User: The target is a SnoaL-like domain-containing protein from the Mycobacterium simiae complex.

Target sequence: MTELNHPQPQLVFDIVDTMDVDKLATLFAEGARVVFGNQAPYVGQEAIKRGAKDFFDTIAGLKHTLMRVWEVGDDTIAHVEATYQRKDGTEVSLPVATIYHTNGDGKIDDYRVFFDVTPIYM

Starting nanobody, numbered sequentially: QVQLVETGGGLVQPGGSLKLSCAASGSDSPFLLMGWYRQAPGKQRELVATMLYFGGTKSEDSVKGRFTISRDNAKNTVYLQMNSLKPEDTAVYYCNAILIPNVDENYWGQGTQVTVSS

In silico complex, binder last:
Amino acid sequence: MTELNHPQPQLVFDIVDTMDVDKLATLFAEGARVVFGNQAPYVGQEAIKRGAKDFFDTIAGLKHTLMRVWEVGDDTIAHVEATYQRKDGTEVSLPVATIYHTNGDGKIDDYRVFFDVTPIYM
Amino acid sequence: QVQLVETGGGLVQPGGSLKLSCAASGSDSPFLLMGWYRQAPGKQRELVATMLYFGGTKSEDSVKGRFTISRDNAKNTVYLQMNSLKPEDTAVYYCNAILIPNVDENYWGQGTQVTVSS
């Protein structure tokens, strides 16, 4: 896989920031696997959209600020600062590592989010 | 209509163990927080432990290391494993759940009695 065949991290996070589960799903291959923190994997388009909706429904807004990116073959590793707007009008920013693998069609087939979700709600 | 059904309370000797279970029904949305509060006679209801749908937990210092909270999200069920029980743990234990997206909606079970006595 070449750099040109990878979804660029800024584009990926801009799409995630829309909190639009249908736009989000366009990033992923049909049988893609998403791991969000310590949860069991979401496998396939419908599971990914349901998991994303469950999370997006708990917050009022989302913004990724890209800090650093490593690209190793078909894998992208992104260190971001994710800002979560809470429904009560406050916000919190957390460090997040996102690792994703891109297949030959330019779709993400493995996407992993490493972070501690607790400070958003507790 | 949301319902929370607690099971697993009872009488146990000091040093014993109990596992509480709370099954939630009546909502199409996940409960963001599920957990346990307790109330001893003459005292205010206090948090014991709570757990996020996404995995984070919080517990009272006096139960850390002895009580473990867990969830089965597919069953909308939260558990409290209580080990090394002490007489001070004697209380009515209440299940609590908060729905997504309205975090102000608190649902409570009827409570289950835990009695730790020789």

All structures and outcomes here are computed predictions, not measurements.

Would K58V tighten or loosen the grip on the target?

Reply: Loosen it, by prediction. The binder's Lys58, in CDR2, lies against the target's Met122, and with valine no reliable pose emerges. Lysine's long carbon chain may reach a surface that valine cannot.

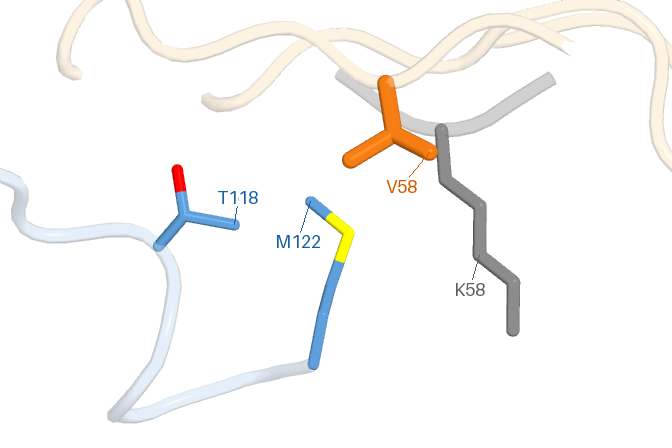
K58V near the target's Thr118 and Met122, with the old side chain gray, the new one orange and target residues blue. Here and below, any dashes link polar atoms that lie close in one sampled model; the text follows the consensus of the predictions, so the two can differ.

User: Is the F54R variant a stronger or weaker binder than the best design so far?

Reply: Weaker, as modelled. The binder's Phe54, in CDR2, nestles among the target's Phe36, Gln39, Phe55, Val117 and Tyr121. Arginine leaves the docking uncertain, probably because this largely nonpolar pocket accommodates a charge poorly.

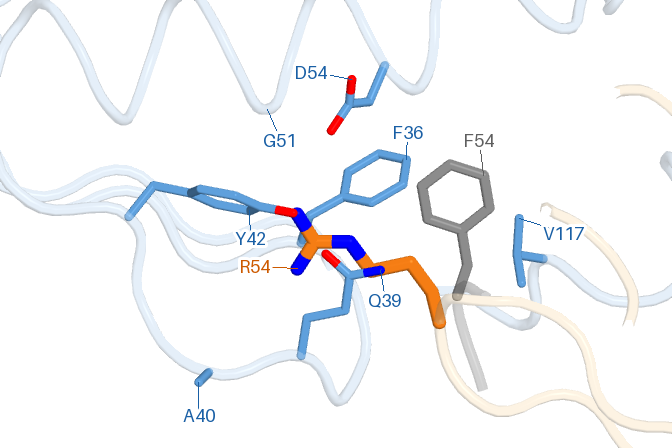
F54R, overlaid on the earlier pose, with target residues including Phe36, Gln39 and Val117.

User: Explain what L32A does to binding.

Reply: It is predicted to impair binding. The binder's Leu32, in CDR1, rests on the target's Thr58 and Tyr121. Alanine is probably too short to bridge them, and the variant has no dependable pose.

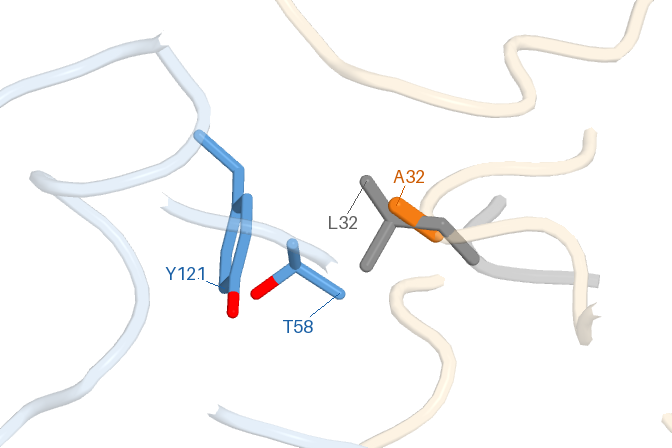
L32A with the target's Thr58 and Tyr121.

User: Is I100Y predicted to improve on the best design so far?

Reply: No, it is a step backward. The binder's Ile100, in CDR3, only grazes the target's Asp57 and Thr58. With tyrosine the binder cannot be placed confidently, perhaps because the ring crowds that helix.

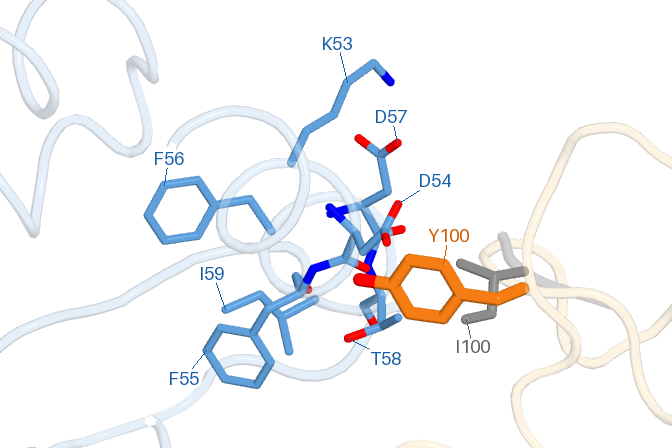
I100Y, overlaid on the earlier pose, beside target residues Lys53 through Ile59.

User: What is the effect of F54W together with I98V?

Reply: Positive, by prediction, so both substitutions carry forward. The binder's Trp54 keeps phenylalanine's pocket contacts and adds a backbone hydrogen bond with the target's Gln39. Binder position 98, in CDR3, makes no lasting contact with either side chain. The larger ring may fill the pocket better, but neither substitution is tried alone, so the credit belongs to the pair.

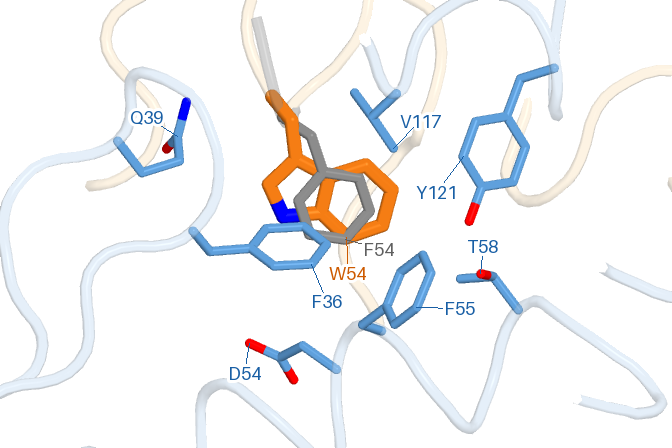
F54W among target residues including Phe36, Gln39, Phe55 and Tyr121.

User: True or false: the T57I variant and the best design so far bind about equally.

Reply: True, as computed. Threonine and isoleucine at this CDR2 position both just brush the target's Met122, so the extra nonpolar surface apparently finds little use. The binder keeps Thr57.

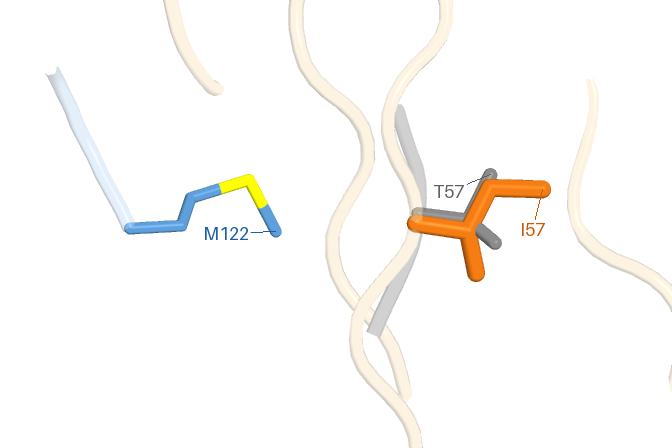
T57I beside the target's Met122.

User: Would L33I tighten or loosen the grip?

Reply: It is expected to loosen it greatly. The binder's Leu33, in CDR1, leans on the target's Met122, while isoleucine yields no trustworthy pose. The two are the same size, so branching closer to the backbone may disturb the local packing.

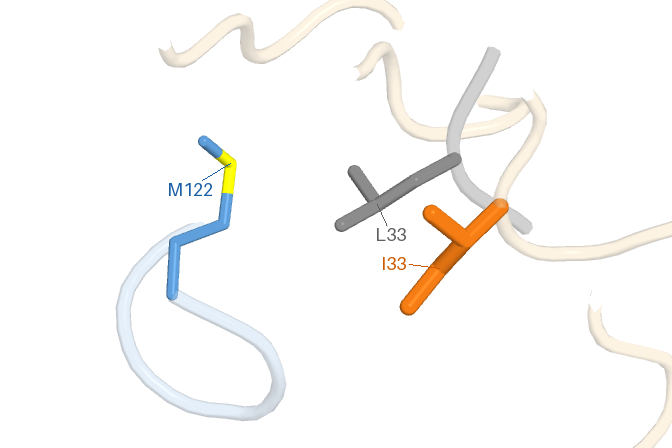
L33I beside the target's Met122.

User: Is the N106H variant stronger or weaker than the best design so far?

Reply: Stronger, as modelled, and His106 is kept. Neither side chain at this CDR3 position touches the target consistently, so its own contacts don't explain the gain.

Elsewhere, the binder's Ile100 gains contact with the target's Asp54. The binder's Pro101 leaves the target's Tyr121 for Asp57 and forms a backbone hydrogen bond with the target's Lys87. The binder's Leu32 loses the target's Thr58, and the binder's Leu33 loses the target's Met122. Histidine may act indirectly, by changing how CDR3 sits.

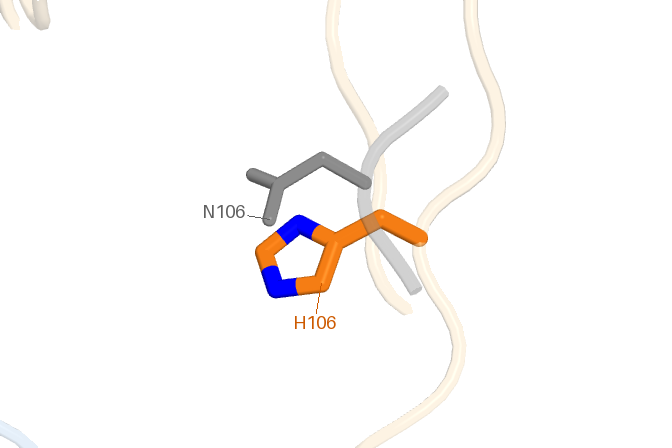
N106H, with no target residue close enough to be drawn.

User: What does L32P do to binding?

Reply: It severely impairs predicted binding. The binder's Leu32 still rests on the target's Tyr121, and proline leaves the complex poorly defined. Like alanine, it lacks leucine's reach, and it may also strain the CDR1 backbone.

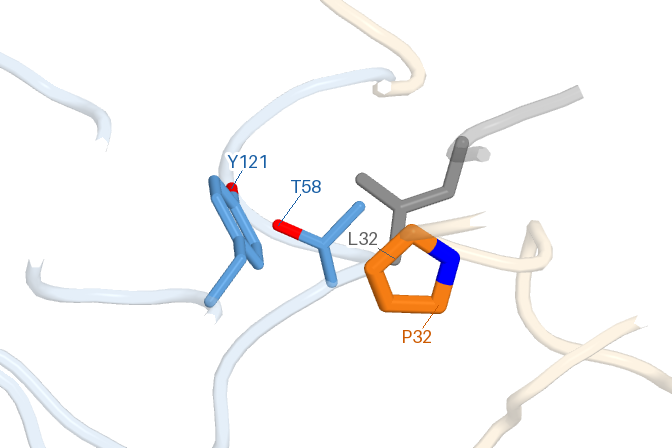
L32P with the target's Thr58 and Tyr121.

User: Are L32K and G55F together a predicted improvement?

Reply: No, a large step backward, with no convincing pose. Lysine puts a charge where the binder's Leu32 meets the target's Tyr121. Phenylalanine adds bulk where the binder's Gly55, in CDR2, skims the target's Gln39. Either or both could be responsible.

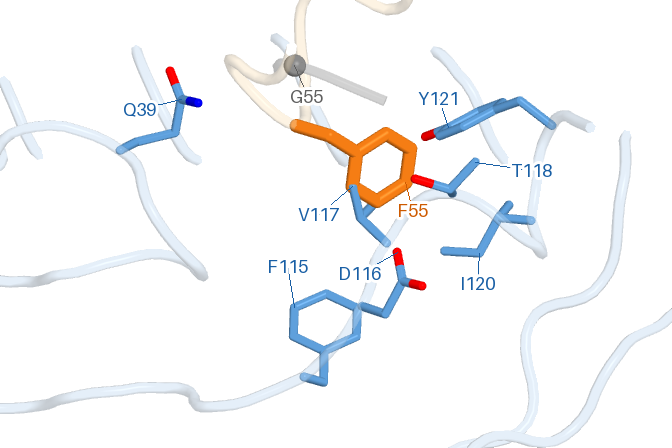
G55F, overlaid on the earlier pose, near target residues including Gln39, Val117 and Tyr121.

User: What is the effect of W54L?

Reply: Negative, and heavily so in the prediction. The binder's Trp54 contacts the target's Phe36, Gln39, Phe55, Thr58, Val117 and Tyr121, whereas leucine gives no secure placement. Together with the arginine result, this suggests that the pocket needs a broad aromatic ring, and that being nonpolar is not enough.

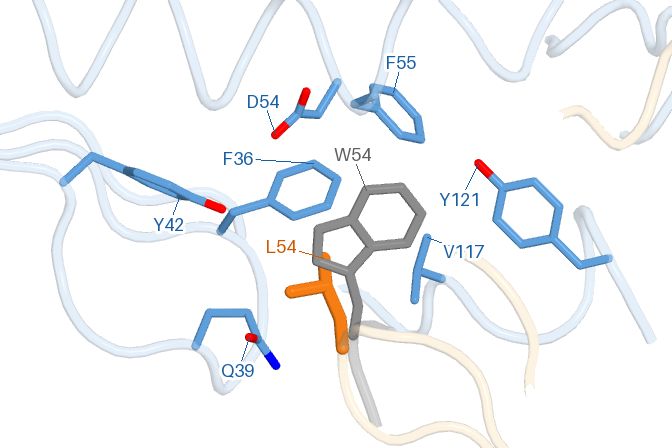
W54L, overlaid on the earlier pose, among target residues including Phe36, Phe55 and Tyr121.

User: True or false: the P101K variant binds about as well as the best design so far.

Reply: False; it is predicted to bind worse. The binder's Pro101 sits against the target's Asp57, and its backbone hydrogen-bonds to the target's Lys87. Lysine holds neither contact, despite the nearby negative charge. Proline's rigidity may keep the loop in position.

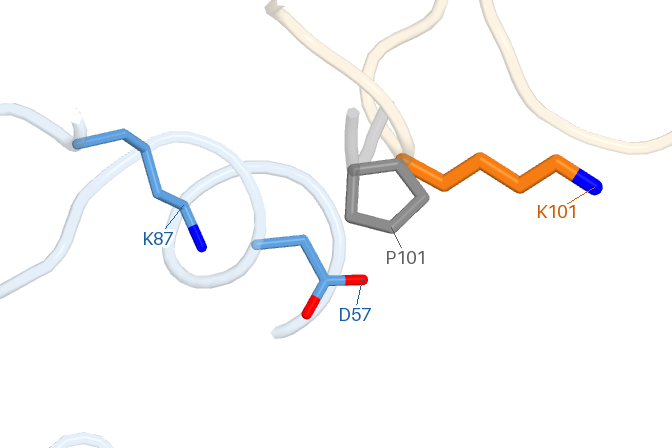
P101K with the target's Asp57 and Lys87.

User: Would K58Q with I100V tighten or loosen the grip?

Reply: Loosen it sharply, by prediction, leaving the binding arrangement unclear. The binder's Lys58 lies on the target's Met122, and the binder's Ile100 covers the target's Asp54, Asp57 and Thr58. Both replacements are shorter and may lose packing, but their effects cannot be separated.

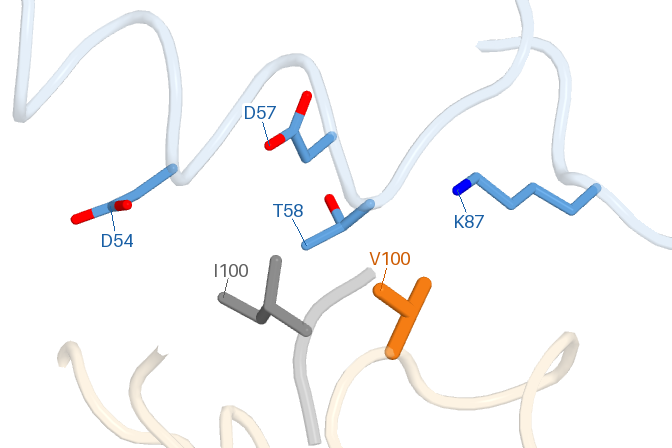
I100V, overlaid on the earlier pose, with the target's Asp54, Asp57, Thr58 and Lys87.

User: Is the G56I variant stronger or weaker than the best design so far?

Reply: Much weaker, as computed. The binder's Gly56, in CDR2, lightly touches the target's Thr118 and Met122, and isoleucine produces no reliable pose. There may be no room for a side chain, or the loop may need glycine's backbone freedom.

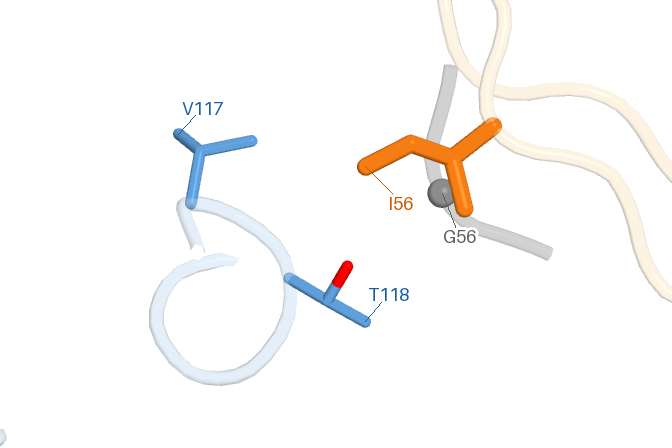
G56I near the target's Val117 and Thr118.

User: Explain what I100G does to binding.

Reply: It badly impairs predicted binding, and the pose becomes uncertain. Glycine removes the binder side chain that covers the target's Asp54, Asp57 and Thr58. Since tyrosine also fares worse, this spot seems to suit a medium-sized nonpolar residue.

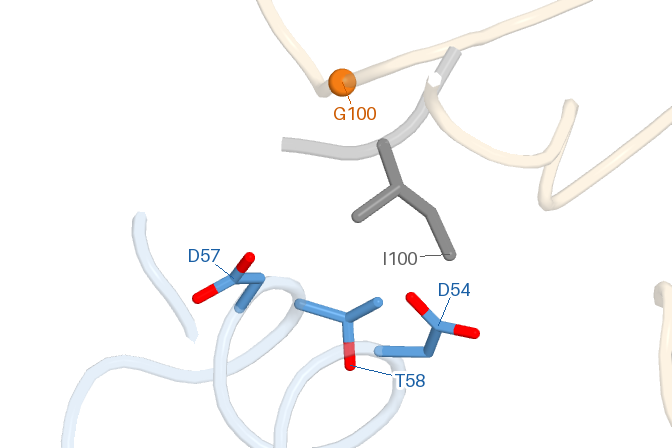
I100G, overlaid on the earlier pose, with the target's Asp54, Asp57 and Thr58.

User: Is P30Y predicted to be an improvement?

Reply: No, a major step backward. The binder's Pro30, in CDR1, fits against the target's Asp54, and with tyrosine no clear docking emerges. The substitution may both crowd the helix and relax a useful bend in the loop.

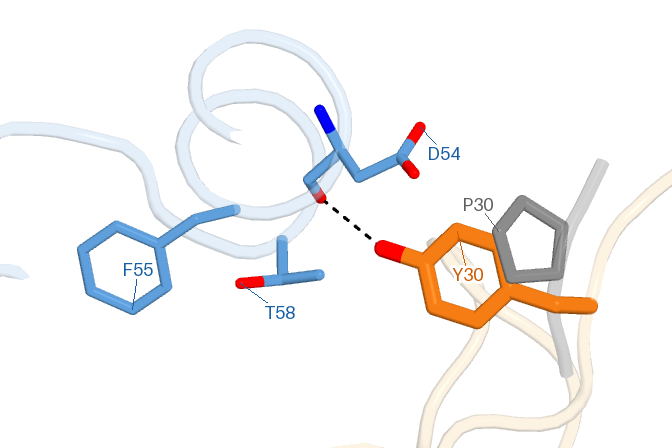
P30Y near the target's Asp54, Phe55 and Thr58.

User: What is the effect of L52I?

Reply: Positive, as modelled, so it is kept. In the best design so far, the binder's Leu52, in CDR2, packs against only the target's Tyr121. Isoleucine also reaches the target's Val117, Thr118 and Met122, and the binder's Trp54 gains a hydrogen bond with the target's Tyr42. The different branching appears to fit this patch better and may help seat the tryptophan.

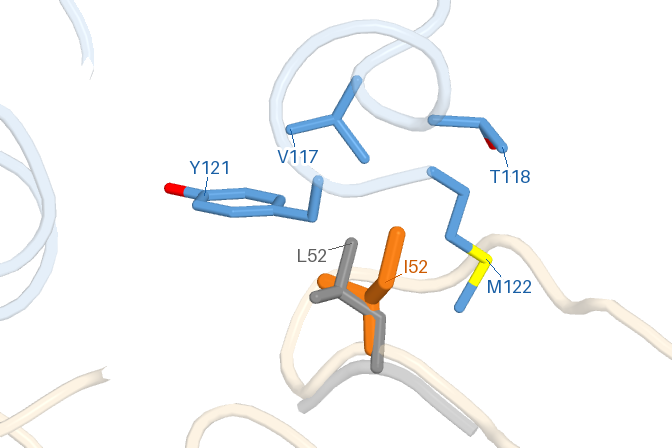
L52I with the target's Val117, Thr118, Tyr121 and Met122.

User: Which design is best overall?

Reply: The one combining L52I, F54W, I98V and N106H. It is predicted to bind far better than the starting nanobody, though confidence in its interface is only moderate.

Final sequence: QVQLVETGGGLVQPGGSLKLSCAASGSDSPFLLMGWYRQAPGKQRELVATMIYWGGTKSEDSVKGRFTISRDNAKNTVYLQMNSLKPEDTAVYYCNAVLIPNVDEHYWGQGTQVTVSS

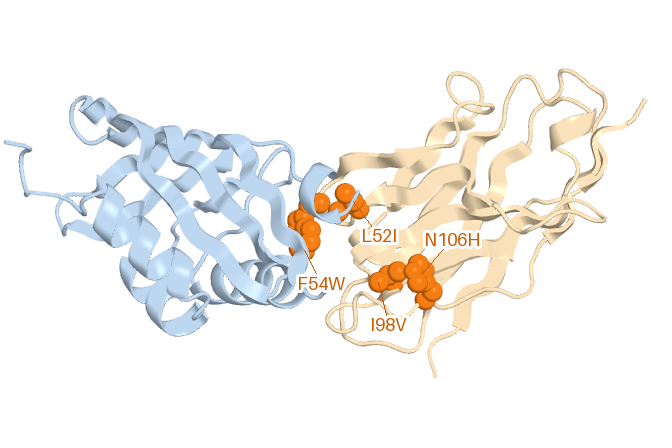
The whole final complex, with the target pale blue, the binder pale orange and side chains that differ from the start as orange spheres.

User: What does this target want from a binder?

Reply: The predictions favor a large aromatic at binder position 54, in the pocket lined by the target's Phe36, Gln39, Phe55 and Tyr121. Tryptophan there also hydrogen-bonds with the target's Gln39 and Tyr42. The target's stretch from Val117 to Met122 favors nonpolar packing, supplied by the binder's Ile52, Leu32 and the long chain of Lys58.

Along the target's helix at Asp54, Asp57 and Thr58, the predictions favor compact nonpolar side chains: the binder's Pro30, Ile100 and Pro101. Histidine is preferred to asparagine at binder position 106, apparently for indirect reasons.

In the binder, they argue against arginine or leucine at 54, shorter side chains at 32 or 58, tyrosine at 30 or 100, glycine at 100, lysine at 101 and bulk at 56. Shape matters even at equal size: swapping leucine for isoleucine helps predicted binding at 52 but greatly harms it at 33.